# Fitting an antibody to a DUF6974 domain

The target, a bacterial DUF6974 domain-containing protein, presents helices and strands on which acidic and basic side chains lie among hydrophobic ones. A binder must cover the greasy parts while finding partners for the charges it buries.

Target sequence: MLINITIQTFISQNELELSVSRWDQVKHEHMPKLHNLGLERYTTSRIWNQKEKHQLAHIFEYKDQNSMEACLPIWGSIEKLWREKITNKTQSFRGVQIDCLDAADTDG

Starting antibody Fv: VH: QVQLVQSGAEVKKPGSSVKVSCKVSGGTYKYFSINWVRQAPGQGLEWMGRILYENGKTNYAQKFQGRVTITADESTSTAYMELSSLRSEDTAVYYCARADPPSGFEIWGQGTMVTVSS VL: DIQMTQSPSSLSASVGDRVTITCQASQDVYRYVNWYQHKPGKAPNLLISDADNLETGVPSRFSGSGSGTHFTFTISSLQPEDIATYYCQHYGYGGTYTFGQGTKLEIK

The two are predicted to dock like this:
Amino acid sequence: MLINITIQTFISQNELELSVSRWDQVKHEHMPKLHNLGLERYTTSRIWNQKEKHQLAHIFEYKDQNSMEACLPIWGSIEKLWREKITNKTQSFRGVQIDCLDAADTDG
Amino acid sequence: QVQLVQSGAEVKKPGSSVKVSCKVSGGTYKYFSINWVRQAPGQGLEWMGRILYENGKTNYAQKFQGRVTITADESTSTAYMELSSLRSEDTAVYYCARADPPSGFEIWGQGTMVTVSS
Amino acid sequence: DIQMTQSPSSLSASVGDRVTITCQASQDVYRYVNWYQHKPGKAPNLLISDADNLETGVPSRFSGSGSGTHFTFTISSLQPEDIATYYCQHYGYGGTYTFGQGTKLEIK
């Protein structure tokens, strides 16, 4: 499984919350396509411990490299729809999952 | 550290084929691609194709589709690029390069000069 | 395949000058653009990934910016060792890559 962690930095808290709200409005439109292409899980978190910054963390879990690459145009297309209304900067960290310990995998 | 070591220079006749090797050393995980890029004299860099080490899936630039074949041998950690039906304009330095997905090409081989002349 | 059109094709500048190179994509590629430095007799060297991420060990005078179809690479204060040909590269769409034509940079 391949992991992408993207830190998105906004110029204000209001723009961060607008981004969250807009995604909530349209996510049903995009998520089935992304899941179909191999996006296994997408987690979004507000980052609270970075003073004077307004940041979201996005965690993408892809089945394999082909899946990650297949999703890239879809993510780019989504960003295009909002580019002129929300100013942000992104930084991405990509890696391979070497272990995953899930509480649901525990048998009694 | 990860290193890519390519096979030596080749001189070939038009119409023949060339097969260049790229040995991967120092790496242990399998989620990367080996990419092939060439540069003809006086020309820019040109991506030819790649192979995903994990599953052997290949992608080729449209220009080379049908003439290039990229393979990998996991047991020897070696990737291969074969270019067929050689012409004089195929004279170039051929590089292999490793990318961790999806990213730029961070690690490059030393290059292999292929000269095509009659 | 996506085309990357790089400008200018060659450039002469003095030590200390600010140098700017641009790259235009044939369609919206979001931030999926890398920049390379290539010196004769050596393998290409990745300087910038994902439009604006400076690679480890690359001097801070190098920078990149852009999103969508227009991308910019900047050397803030040209040094003698920066003589090279510079390439932009698109990645991610259909599992293929495309280099720009290159910009040959010379010192006056």

H: marks heavy-chain residues and L: light-chain residues, numbered sequentially along each chain; residues without a prefix belong to the target. All structures and outcomes here are computed, and none has been checked by experiment. Each design is compared with the best design so far.

## Design 1

Problem: What does H:F32L, in CDR-H1, do to the starting antibody?

Solution: Predicted affinity decreases. H:F32 only grazes Q65, and the leucine variant cannot be placed reliably. So faint a contact does not explain the loss, and the mutation is dropped.

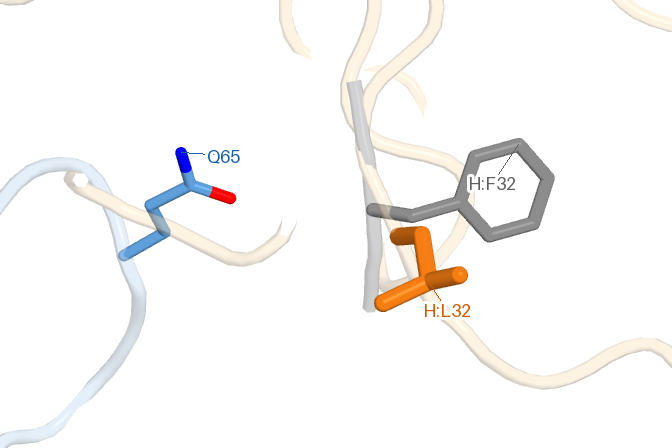
H:F32L near Q65, with the old side chain in gray, the new one in orange and target residues in blue. Each close-up shows one of several predicted models, with close polar atoms joined by dashes; the text follows the consensus of the predictions, so the two can differ.

## Design 2

Problem: How do L:N53F in CDR-L2 and L:G92R in CDR-L3 fare together?

Solution: The pair is predicted to bind more weakly. L:N53 brushes Q91 and S92, while L:G92 brushes E69 and L72. Both replacements add bulk and may crowd the interface, but the new pose is uncertain and neither can be blamed alone.

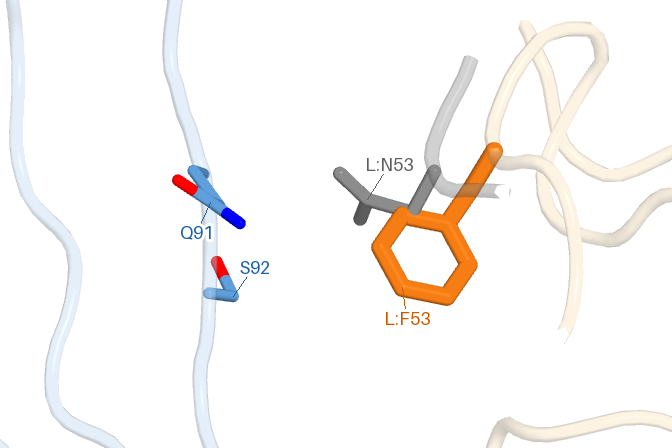
L:N53F beside Q91 and S92.

## Design 3

Problem: What follows from L:Y93N, in CDR-L3?

Solution: Predicted affinity is about the same. The tyrosine rests on P73; where asparagine would sit is unclear, as no dependable pose emerges. The ring may be dispensable, but the starting antibody remains the best design so far.

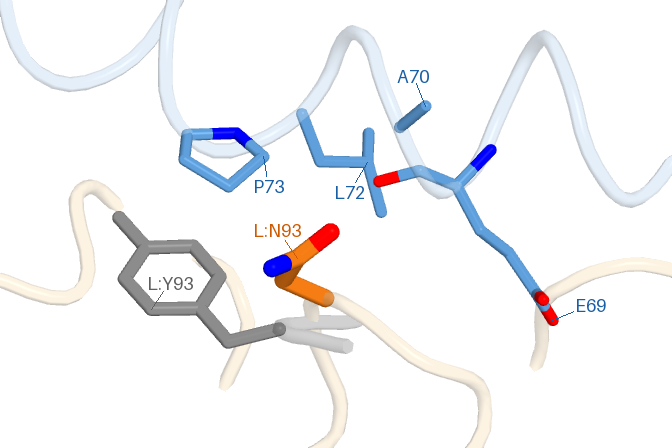
L:Y93N with E69, L72 and P73.

## Design 4

Problem: What happens when H:L52R in CDR-H2 accompanies L:Y93E?

Solution: The predicted effect is negative. Charged side chains replace the leucine against Q65 and the tyrosine against P73. Burying unpaired charges is costly and could account for this, though the model settles on no clear arrangement. Neither mutation is kept.

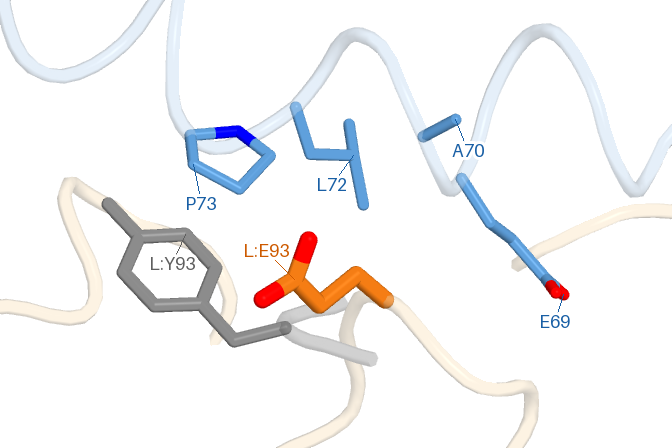
L:Y93E with E69, L72 and P73.

## Design 5

Problem: How does the antibody respond to L:D28S in CDR-L1 plus L:Y93G?

Solution: By the model, it is less likely to bind. L:D28 lies against K80 and forms a salt bridge with R83. Serine lacks that charge, and glycine has no side chain to cover P73. Either could matter, and the pose is too doubtful to tell.

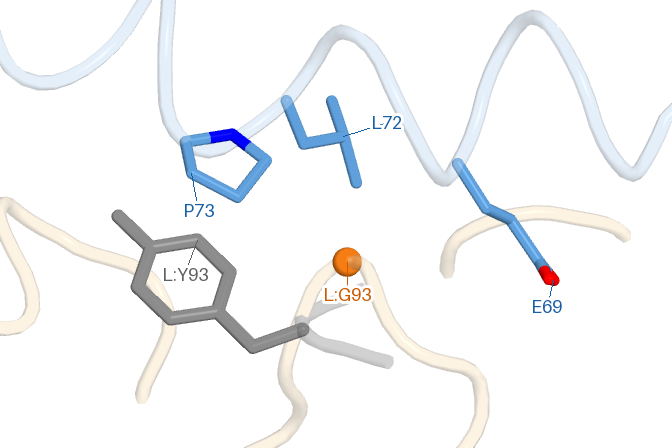
L:Y93G with E69, L72 and P73.

## Design 6

Problem: What is the effect of H:R50K in CDR-H2 with L:G95E in CDR-L3?

Solution: The result is a predicted loss. H:R50 forms a salt bridge with E69, which L:G95 just reaches. Lysine keeps the charge but has fewer hydrogen-bonding options, and the new glutamate might repel E69. Without a trustworthy pose, both ideas remain conjecture.

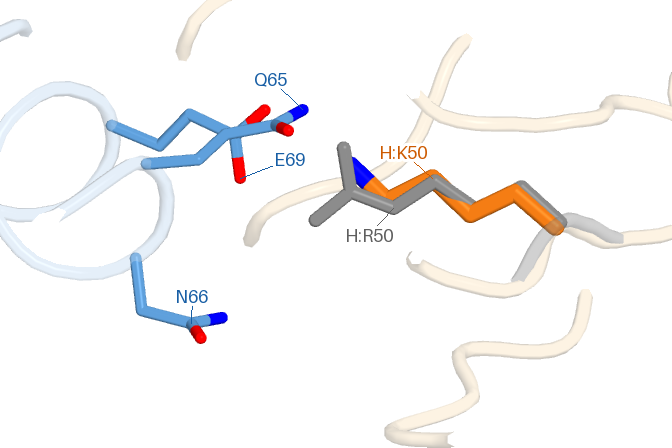
H:R50K near Q65, N66 and E69, with the variant laid onto the earlier pose.

## Design 7

Problem: What does L:D28W do on its own?

Solution: The antibody is predicted to bind far more tightly. The salt bridge with R83 goes, but tryptophan lies against E79 and K80 and hydrogen-bonds to the backbone of G76. L:Y91 also gains contact with L72. A broad ring covering the carbon stretches of charged side chains apparently outweighs an ion pair. This becomes the best design so far.

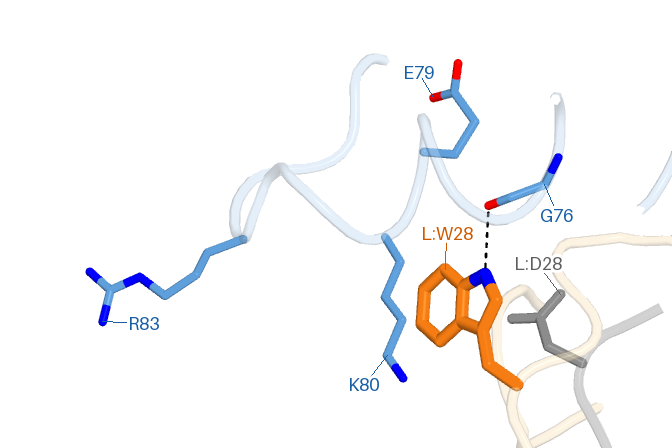
L:D28W among G76, E79, K80 and R83.

## Design 8

Problem: What comes of L:V29I and L:Y30M, neighbors in CDR-L1?

Solution: Predicted affinity increases. L:29 has no lasting target contact either way. L:M30 retains the tyrosine's contacts with G76 and E79 and adds W75, perhaps because a flexible chain fits the helix more closely.

The pose also shifts. L:W28 now packs against G76 and hydrogen-bonds to E79 instead, and the H:P102 backbone bonds to R94. H:P101 leaves Q65, and L:Y32 loses its bond to the L72 backbone. Credit cannot be divided, and both mutations are carried forward.

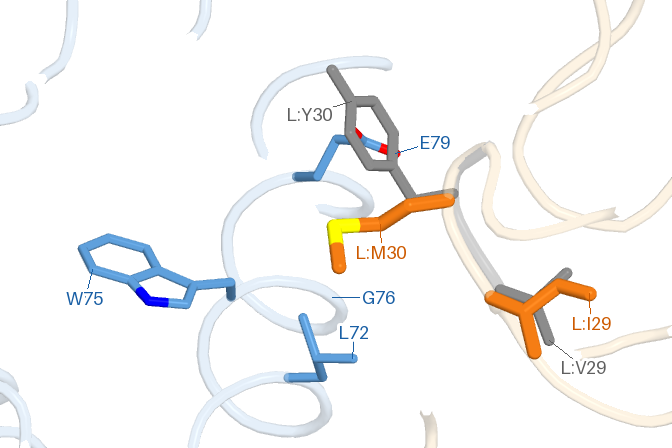
L:Y30M and L:V29I near L72, W75, G76 and E79, with the old binder laid onto the new pose.

## Design 9

Problem: How do H:Y31F in CDR-H1 and L:W28F change the prediction?

Solution: The variant is predicted to bind more weakly. H:31 touches V96 with either ring. L:F28 still covers G76 and K80, but no longer reaches R83 and lacks the indole NH to bond with E79. That makes L:28 the likelier cause, though it is not isolated here. Both mutations are discarded.

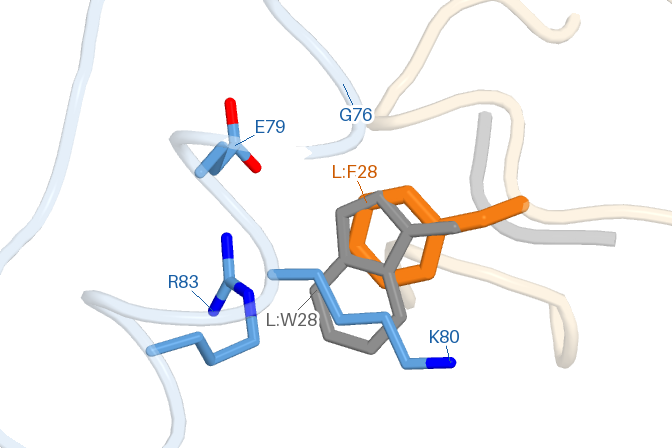
L:W28F among G76, E79, K80 and R83.

## Design 10

Problem: What happens with L:W28D, which restores the original aspartate?

Solution: Predicted affinity decreases sharply. The salt bridge with R83 returns, but the carboxylate sits near the like-charged E79, and the ring's packing and hydrogen bond vanish. L:Y32 also loses contact with M68. Repulsion and lost coverage probably combine, so tryptophan stays.

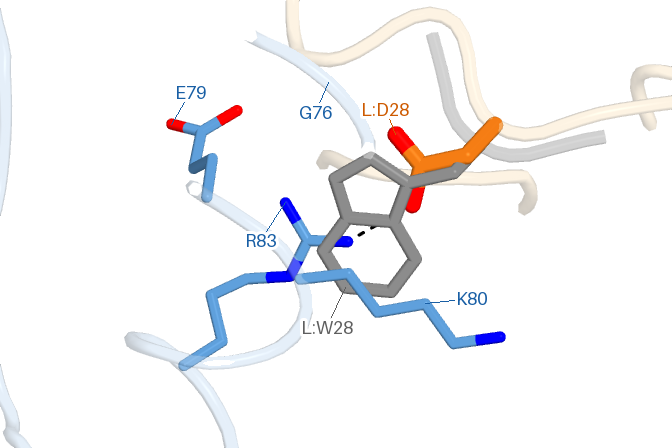
L:W28D among G76, E79, K80 and R83.

## Design 11

Problem: How does H:P102I in CDR-H3 fare alongside L:E55Q in CDR-L2?

Solution: This pair brings a predicted gain. Isoleucine keeps proline's contacts with Q65, M68 and R94, including the backbone hydrogen bond to R94, and extends to E69. The branched side chain may fill this space better. L:55 makes no persistent contact, although removing its charge could contribute. Both join the best design so far.

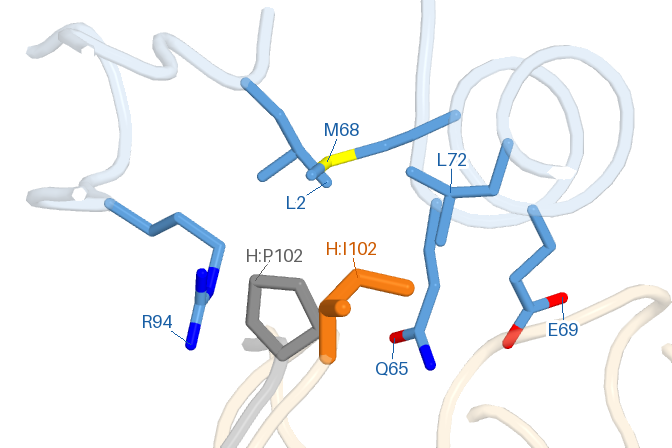
H:P102I among Q65, M68, E69 and R94.

## Design 12

Problem: What do the reversions H:I102P and L:W28D do together?

Solution: The model finds binding much less likely and offers no reliable pose. Gone are the isoleucine between M68 and R94 and the tryptophan along G76 to R83. L:W28D alone caused a large predicted loss in design 10, so proline's share is unknown. Neither reversion is kept.

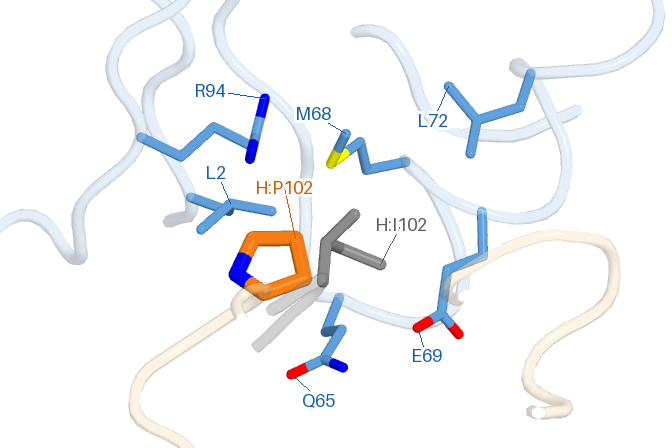
H:I102P among Q65, M68, E69 and R94.

## Design 13

Problem: What results from H:F32L combined with L:R31K in CDR-L1?

Solution: The predicted effect is roughly neutral. Lysine hydrogen-bonds to the T90 backbone as arginine does, suggesting that either long donor serves. H:32 stays off the target, and H:R50 gains a bond to N66. The loss from design 1 is not evident in this combination. The best design so far is unchanged.

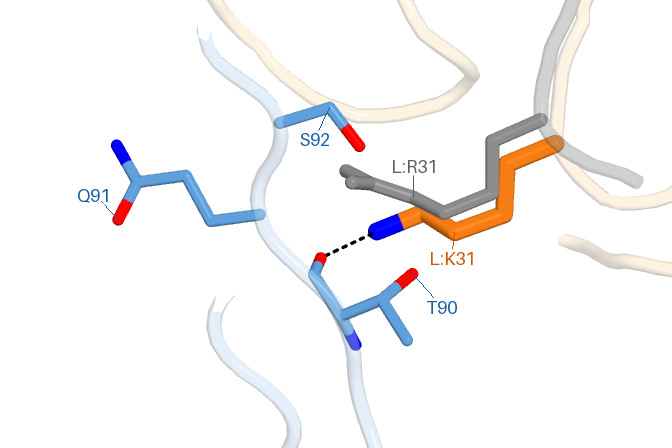
L:R31K beside T90, Q91 and S92.

## Design 14

Problem: What does H:I102R do in CDR-H3?

Solution: It produces a large predicted loss. Arginine keeps the backbone bond to R94 and lies against R94 and G95, but abandons Q65, M68 and E69. New contacts from H:R50 and H:L52 to N66, and from H:N55 to D64, do not compensate. The space seems to suit compact nonpolar residues better than a long cation beside R94. Isoleucine is retained.

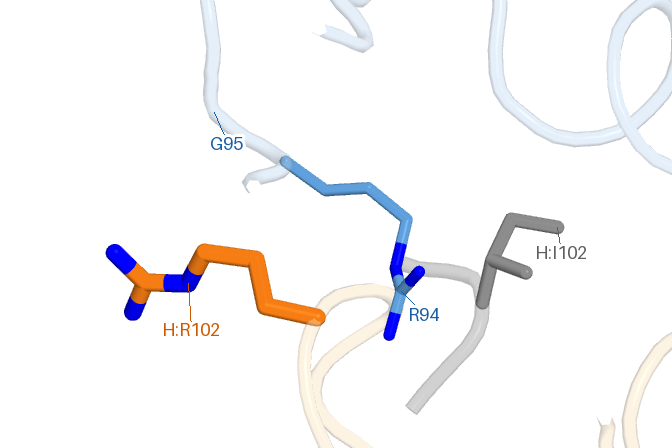
H:I102R beside R94 and G95, with the old binder laid onto the new pose.

## Design 15

Problem: What is the outcome of L:D50T in CDR-L2 with L:G92P?

Solution: The antibody is predicted to bind far more weakly. Threonine cannot reproduce the salt bridge from L:D50 to R94, and proline restricts the backbone where glycine skims E69 and L72. Either may be responsible, and the variant's placement is uncertain. The pair is dropped.

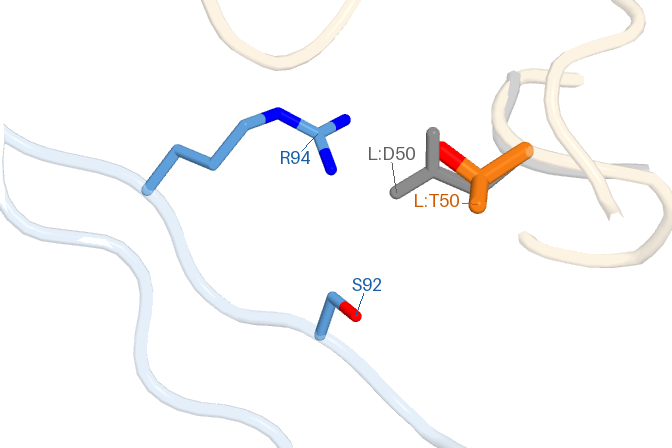
L:D50T near S92 and R94, with the variant laid onto the earlier pose.

## Design 16

Problem: How do L:R31Y and L:Y32I, both in CDR-L1, affect the prediction?

Solution: Predicted affinity drops steeply. L:Y31 packs against and hydrogen-bonds to S92, giving up arginine's bond to the T90 backbone. L:I32 still touches L72, but H:I102 loses Q65 and L:Y91 loses its bond to R94. The pair seems to disturb neighboring loops, and neither mutation is kept.

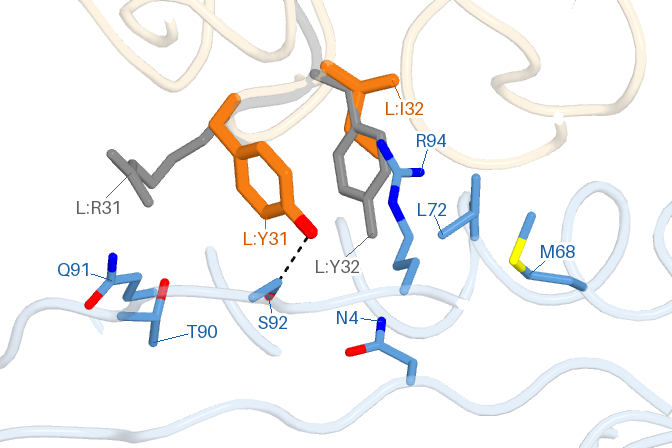
L:R31Y and L:Y32I near L72, T90, S92 and R94.

## What the target wants

The overall best is design 11, carrying L:D28W, L:V29I, L:Y30M, L:E55Q and H:P102I. It is predicted to bind far more tightly than the start, with a confidently modelled interface.

Final sequence: VH: QVQLVQSGAEVKKPGSSVKVSCKVSGGTYKYFSINWVRQAPGQGLEWMGRILYENGKTNYAQKFQGRVTITADESTSTAYMELSSLRSEDTAVYYCARADPISGFEIWGQGTMVTVSS VL: DIQMTQSPSSLSASVGDRVTITCQASQWIMRYVNWYQHKPGKAPNLLISDADNLQTGVPSRFSGSGSGTHFTFTISSLQPEDIATYYCQHYGYGGTYTFGQGTKLEIK

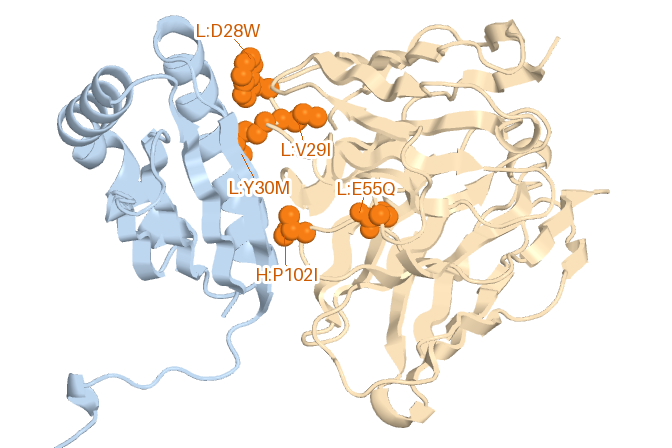
The final complex, with the target in pale blue, the binder in pale orange and the changed side chains as orange spheres.

Most clearly, the predictions favor tryptophan at L:28, spanning G76, K80 and R83 while hydrogen-bonding to E79. They also favor a compact hydrophobic residue at H:102, between M68 and R94. Methionine at L:30 fits against W75, although it arrived with a partner mutation, as did H:I102.

Around these, the modelled interface pairs H:R50 with E69 and L:D50 with R94, and accepts arginine or lysine at L:31 for the T90 backbone. Tyrosines at L:32 and L:93 cover L72, those at H:29 and H:31 cover V96, and L:Y91 and L:Y97 supply hydrogen bonds to R94 and to Q65 and E69, respectively.

The predictions argue most strongly against aspartate at L:28 and arginine at H:102. On the less certain evidence of paired mutations, they also discourage weakening the salt bridges at H:50 and L:50, replacing the glycines at L:92 and L:95, or exchanging L:R31 and L:Y32 for tyrosine and isoleucine.